# Designing a minibinder for threonylcarbamoyl-AMP synthase

On threonylcarbamoyl-AMP synthase from Cellvibrionales, the binder covers a helix bearing leucines and arginines, together with neighboring loops and strands. The surface thus mixes hydrophobic patches with charged groups.

Target sequence: MDWMRHPDVIQAAKILREGGVVAVPTESVWGLSCDANNETAVRRLLTIKCRPESKGLILITDQIERLQPILETLPARTRLLIESSTVKHPVTCLVSHNGKVPKVILGDNKKVAVRVIKHPPARALCDHFGGLLVSTSANPNGQPPAKSNTEVRKYFSGLIDFFSPGGAGCAHNVSQIIDVASGDVIRPR

Starting helical binder: DLDEEDVEEVLKAGEEYVKSSGVSYEKVGAKILEYFQDPEKRRELRRLIRKYRGNPEKLFREILK

Predicted structure:
Amino acid sequence: MDWMRHPDVIQAAKILREGGVVAVPTESVWGLSCDANNETAVRRLLTIKCRPESKGLILITDQIERLQPILETLPARTRLLIESSTVKHPVTCLVSHNGKVPKVILGDNKKVAVRVIKHPPARALCDHFGGLLVSTSANPNGQPPAKSNTEVRKYFSGLIDFFSPGGAGCAHNVSQIIDVASGDVIRPR
Amino acid sequence: DLDEEDVEEVLKAGEEYVKSSGVSYEKVGAKILEYFQDPEKRRELRRLIRKYRGNPEKLFREILK
């Protein structure tokens, strides 16, 4: 499947640029995403999820260079660990930021959570979007994350603007979470 | 246990190794992450970093074994 040419991936990217909330298949589960630079969209996503702002959100992108505007630098340690993320073993990195991460995304956290997404339909969506997307698991409060098209549509039909095509990948677990500076494993593989 | 200086040093050495050897960021990063997983592996990594300080090639030949 050539996801870069898929008309519904292109449409999902357009909806994201217009401030929509989109369900996106990721490495193990479905996520909800919106434009990280659109505070109204981010707040709507938090409302849909009933998620407190204090918990913070993950930023996803197709390439590490898109993170440069929010990081203090792009040092070897940041690149090496962020680039270790794969379709089978997704890795989310906690990294120091330059103070320009919106509070609605950062929450009460001192570090920003970032992932270069490698799952092909999501990577193609990020590429078409051309910026940073917010990401959080696609579940109502108290429910497990959606793993299938059927589950995500059952949860969110009528609540969000679009469902990006494809399916969740074959990763066994949600991403490992690692603090880049300390090497601490916050959430294991 | 590893401190932040040790972590910074191994990651800098890993970047140098990627550039010199052509081994991918993904492979080098994944091996470092294996060492981060538990206290015994973190202690072993600390020993390797200090043993091979200033020698990224020897360090990563050991890490990638």

All structures and binding outcomes here are computed predictions rather than measurements. Each candidate modifies the working design, the best so far, and only improvements carry forward. Residues belong to the binder unless labeled as the target's.

## Candidate 1: Phe36→Asn and Arg42→Ser

Phe36 rests against target Leu81 and Gly183. Arg42 hydrogen-bonds to the backbone of target Ser182 and Gly183 and pairs with target Asp184. With both substitutions in place, predicted binding is far worse. No reliable pose emerges, possibly because aromatic packing and a salt bridge disappear together.

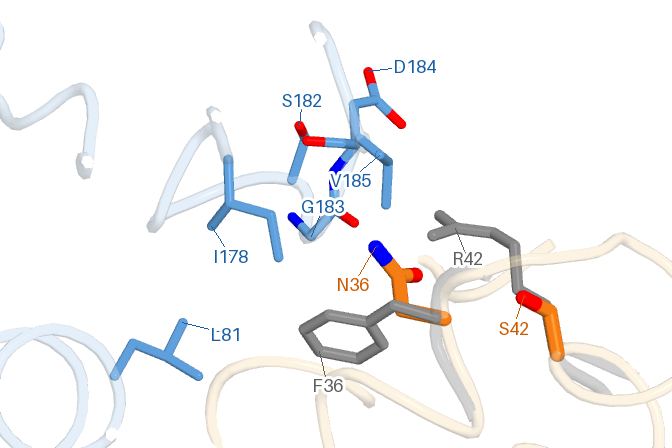
Phe36→Asn and Arg42→Ser overlaid on the earlier pose near target Leu81 and Asp184, with old side chains gray, new ones orange and target residues blue. The close-ups each come from a single predicted structure, whose polar contacts are dashed; the description keeps to bonds found in a majority of the models.

## Candidate 2: Glu8→Asp and Ala30→Arg

Glu8 forms a salt bridge with target Arg77, while Ala30 grazes target Ser84. Against the working design, predicted binding is stronger, and both substitutions stay. Asp8 keeps the bridge and adds packing against that arginine, and Arg30 reaches more fully onto target Ser84. Either closer fit could help.

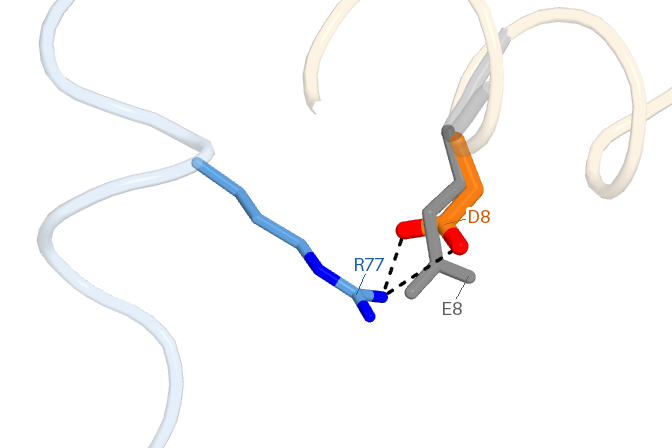
Glu8→Asp beside target Arg77.

## Candidate 3: Leu11→Met

Leu11, in the first helix, lies against target Leu80 and Leu81. The substitution is predicted to disfavor binding. Methionine keeps both contacts and adds target Arg77, so lost contacts are not the explanation; its flexible chain may cost more to immobilize.

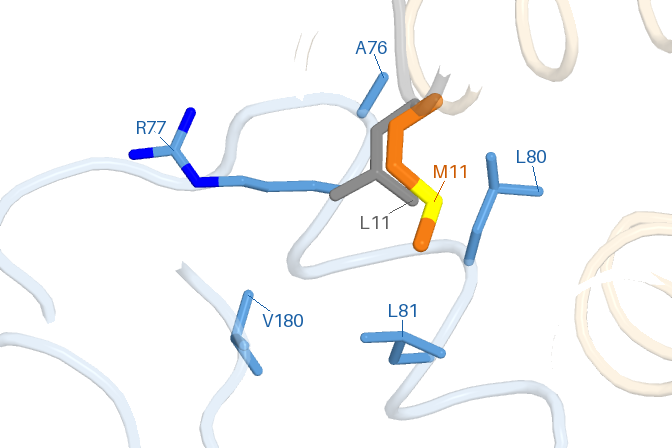
Leu11→Met among target Arg77, Leu80 and Leu81.

## Candidate 4: Glu15→Arg and Phe36→Tyr

Glu15 contacts target Ala76, and Phe36 meets target Leu81 and Gly183. The pair seems to diminish modelled affinity greatly. The binder has no dependable placement. Arg15 may repel the target's arginines, or the tyrosine hydroxyl may suit its hydrophobic surroundings poorly.

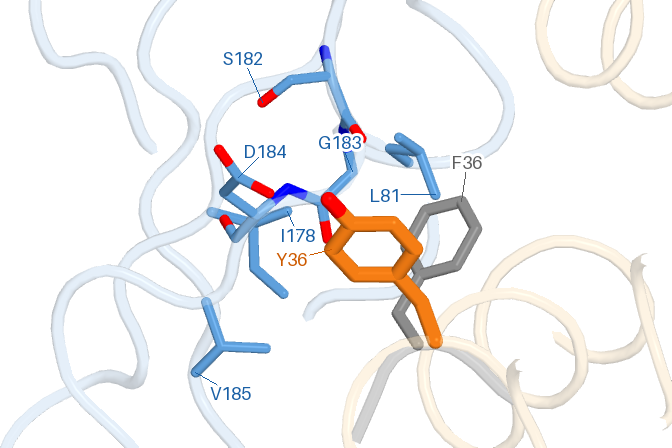
Phe36→Tyr on the earlier pose, near target Leu81 and Gly183.

## Candidate 5: Gln37→Arg and Arg42→Lys

Gln37 hydrogen-bonds to target Gln176, while Arg42 holds the target's Ser182–Asp184 loop. For this variant, predicted affinity falls. Arg37 finds no lasting partner, and Lys42 only brushes target Gly183 and Asp184. Positive charge alone apparently cannot replace the original hydrogen bonds.

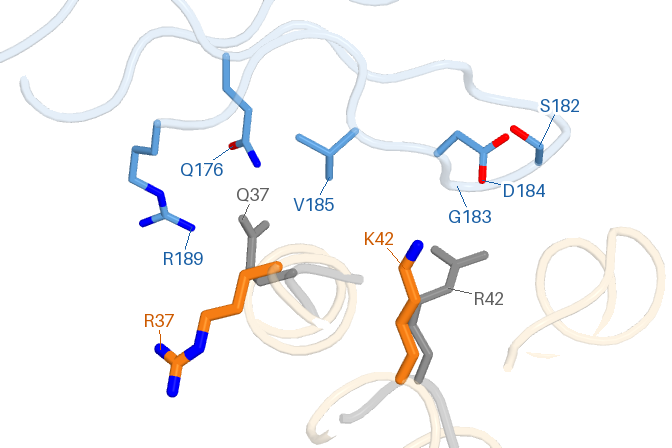
Gln37→Arg and Arg42→Lys near target Gln176, Gly183 and Asp184.

## Candidate 6: Glu4→Val and Leu11→Trp

Glu4 touches target Ala181 and Ser182, and Leu11 covers target Leu80 and Leu81. With these substitutions, the design is expected to bind far worse. Its pose is uncertain. Tryptophan may be too bulky, although losing the glutamate could also matter.

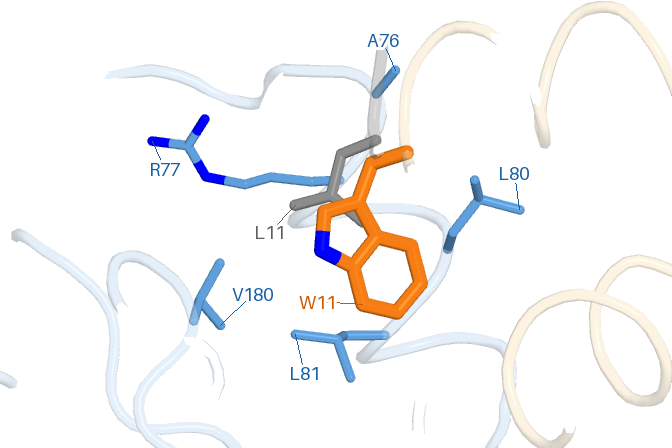
Leu11→Trp near target Arg77, Leu80 and Leu81.

## Candidate 7: Tyr25→Lys and Gln37→Leu

In the second helix, Tyr25 lies across target Arg79, Leu80 and Glu83, and Gln37 bonds to target Gln176. Computed binding is much weaker than the working design's. No convincing complex forms, perhaps because lysine lacks the ring's broad face and leucine cannot supply the hydrogen bond.

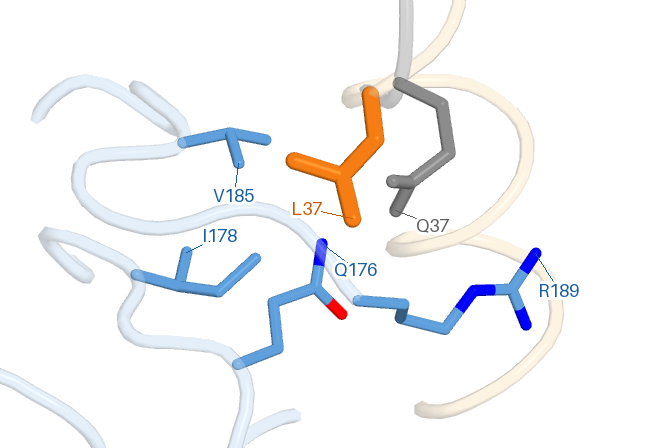
Gln37→Leu on the earlier pose, near target Gln176 and Val185.

## Candidate 8: Gln37→Leu and Leu64→Phe

Gln37 partners target Gln176, whereas Leu64, in the fourth helix, has no stable target contact. Together the substitutions disfavor predicted binding. Leu37 trades the hydrogen bond for packing against target Gln176 and Val185, and Phe64 stays uninvolved. Arg30 gains target His89, while Leu33 loses target Val91. The missing hydrogen bond is a plausible cause.

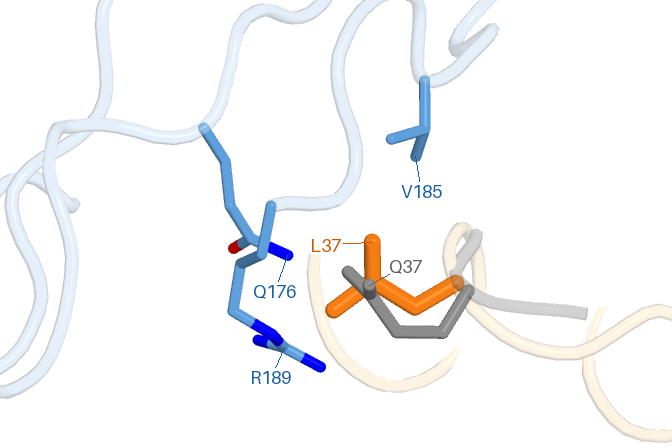
Gln37→Leu beside target Gln176, Val185 and Arg189.

## Candidate 9: Leu11→Tyr and Lys12→Arg

Leu11 sits on target Leu80 and Leu81, while Lys12 presses against the similarly charged target Arg77. The pair seems to enhance predicted affinity and joins the working design.

Tyr11 keeps both leucine contacts and adds target Ala76 and Arg77, while Arg12 merely skims target Ala76. Glu4 leaves target Ala181 and Ser182 for a salt bridge with target Arg77, Glu26 gains one with target Lys118, and Arg30 loosens from target Ser84. Broader packing and better charge pairing may both contribute.

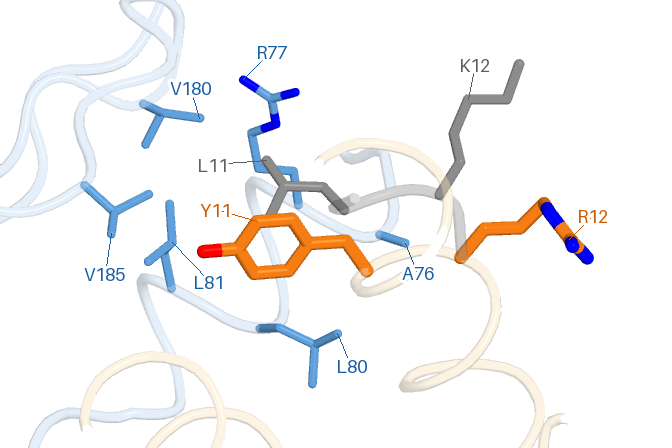
Leu11→Tyr and Lys12→Arg with target Ala76, Arg77, Leu80 and Leu81.

## Candidate 10: Ile49→Ala and Pro56→Ala

Neither Ile49, in the third helix, nor Pro56, in the fourth, consistently touches the target. Computed affinity rises, and both substitutions are kept. The alanines make no steady contacts that would explain this, though alanine's preference for helices might support the fold.

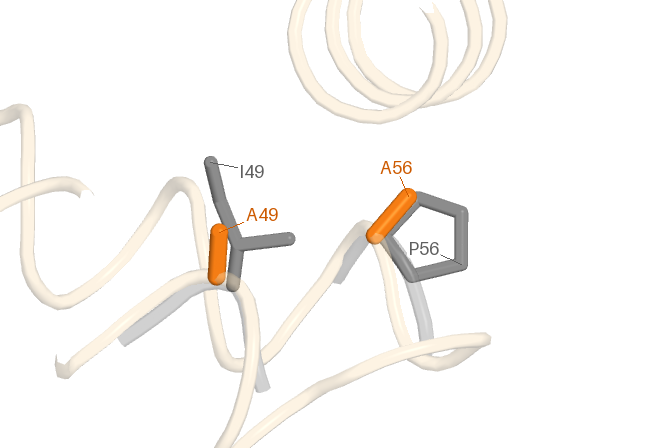
Ile49→Ala and Pro56→Ala, with no target residue close enough to draw.

## Candidate 11: Glu26→His and Ile32→Val

Glu26 contacts target Thr86 and pairs with target Lys118, while Ile32 just reaches target Leu80. With both replaced, modelled binding is far worse. His26 retains the threonine contact without the salt bridge, and Val32 grazes target Leu81. Glu4 and Tyr11 leave target Arg77 for target Ala181 and Val180, respectively, and Tyr11 also loses target Ala76. The two broken salt bridges may account for the decline.

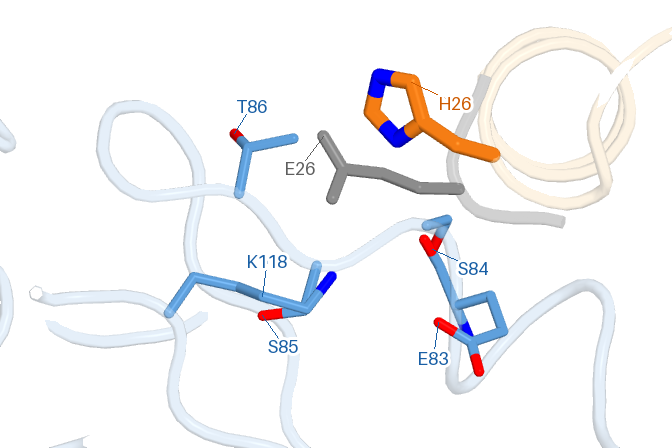
Glu26→His near target Thr86 and Lys118.

## Candidate 12: Asp8→Pro and Tyr25→Arg

Asp8 pairs with target Arg77, and Tyr25 spans target Arg79, Leu80 and Glu83. Compared with the working design, predicted binding is much weaker. No trustworthy pose results. Proline removes a charge and may distort the first helix, while Arg25 may repel target Arg79.

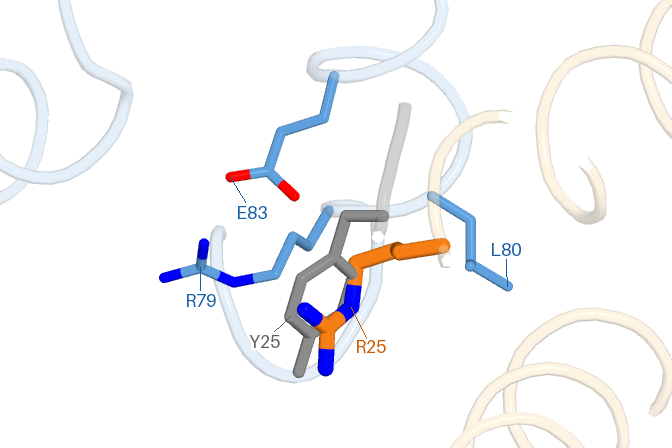
Tyr25→Arg beside target Arg79, Leu80 and Glu83.

## Candidate 13: Asp6→Glu

Asp6, in the first helix, makes no persistent target contact. The substitution is predicted to favor binding and is retained. Glu6 makes none either, so contacts leave the gain unexplained. Glutamate's greater helix propensity is one possibility.

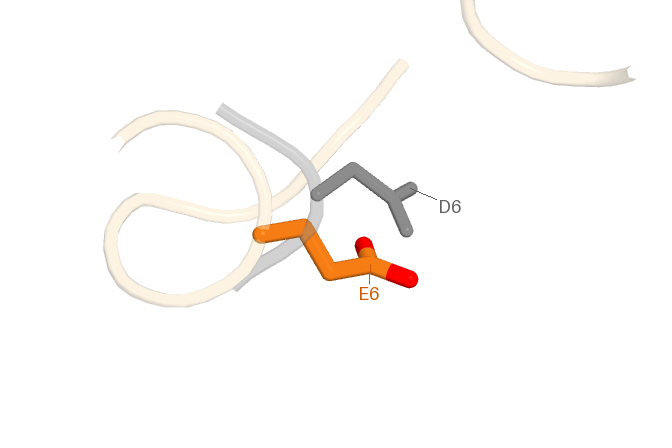
Asp6→Glu, with no target residue near enough to show.

## Candidate 14: Tyr11→Phe and Glu26→Thr

Tyr11 covers target Ala76, Arg77, Leu80 and Leu81, while Glu26 engages target Thr86 and Lys118. The pair seems to leave predicted affinity about the same, so the working design stands. Phe11 preserves the ring's contacts, suggesting the hydroxyl is dispensable. Thr26 hydrogen-bonds to target Lys118 and the backbone of target Glu83, perhaps offsetting the lost salt bridge.

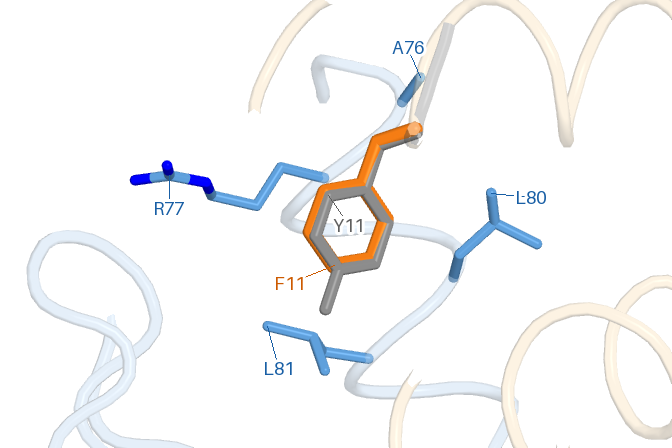
Tyr11→Phe with target Ala76, Arg77, Leu80 and Leu81.

## Candidate 15: Glu4→Gln and Glu26→Asp

Glu4 pairs with target Arg77, and Glu26 pairs with target Lys118 while touching target Thr86. For this variant, expected affinity falls steeply. The pose is unresolved, but neutralizing one acid and shortening the other could compromise both salt bridges.

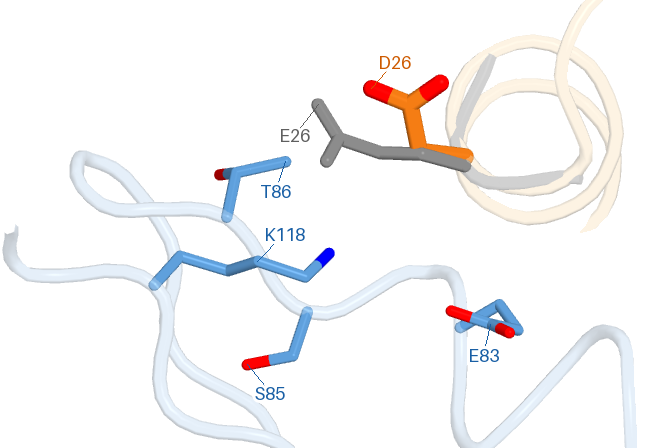
Glu26→Asp on the earlier pose, near target Thr86 and Lys118.

## Candidate 16: Glu15→Ala and Arg30→Glu

Glu15 touches target Ala76 and now pairs with target Arg79. Arg30 lightly contacts target Ser84, Thr86, His89 and Val91. With these substitutions in place, predicted binding is far worse. No reliable arrangement appears; the lost salt bridge, the charge reversal or both could be responsible.

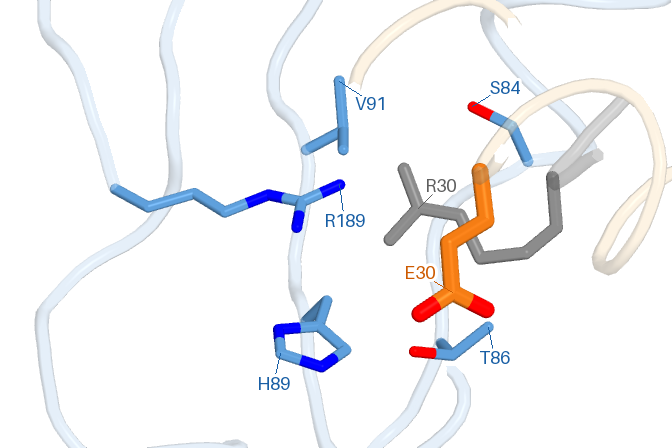
Arg30→Glu near target Ser84, Thr86, His89 and Val91.

## What this target wants

The overall best is candidate 13, predicted to bind far better than the start and with a confidently modelled interface. It carries Asp6→Glu, Glu8→Asp, Leu11→Tyr, Lys12→Arg, Ala30→Arg, Ile49→Ala and Pro56→Ala.

Final binder: DLDEEEVDEVYRAGEEYVKSSGVSYEKVGRKILEYFQDPEKRRELRRLARKYRGNAEKLFREILK

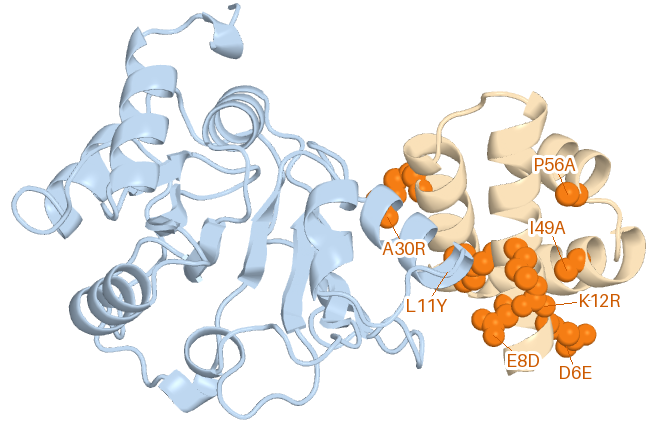
The final complex, with the target pale blue, the binder pale orange and side chains changed from the start as orange spheres.

The predictions favor a hydrophobic center ringed by acids. A tyrosine or phenylalanine at binder position 11 covers target Leu80 and Leu81, Tyr25 and Val28 add packing on target Leu80, and Leu33 meets target Ile178. Around them, Glu4 and Asp8 pair with target Arg77, Glu15 with target Arg79, and Glu26 with target Lys118, where a hydrogen-bonding threonine may also serve. Gln37 supplies an amide for target Gln176. Away from the interface, helix-friendly residues appear useful.

The predictions disfavor methionine at position 11. Paired substitutions, which cannot assign individual blame, also argue against tryptophan there, positive charges replacing Tyr25, arginine or leucine replacing Gln37, and removing salt bridges without compensation. They likewise support keeping Phe36 and Arg42, although neither is among the final design's main contacts.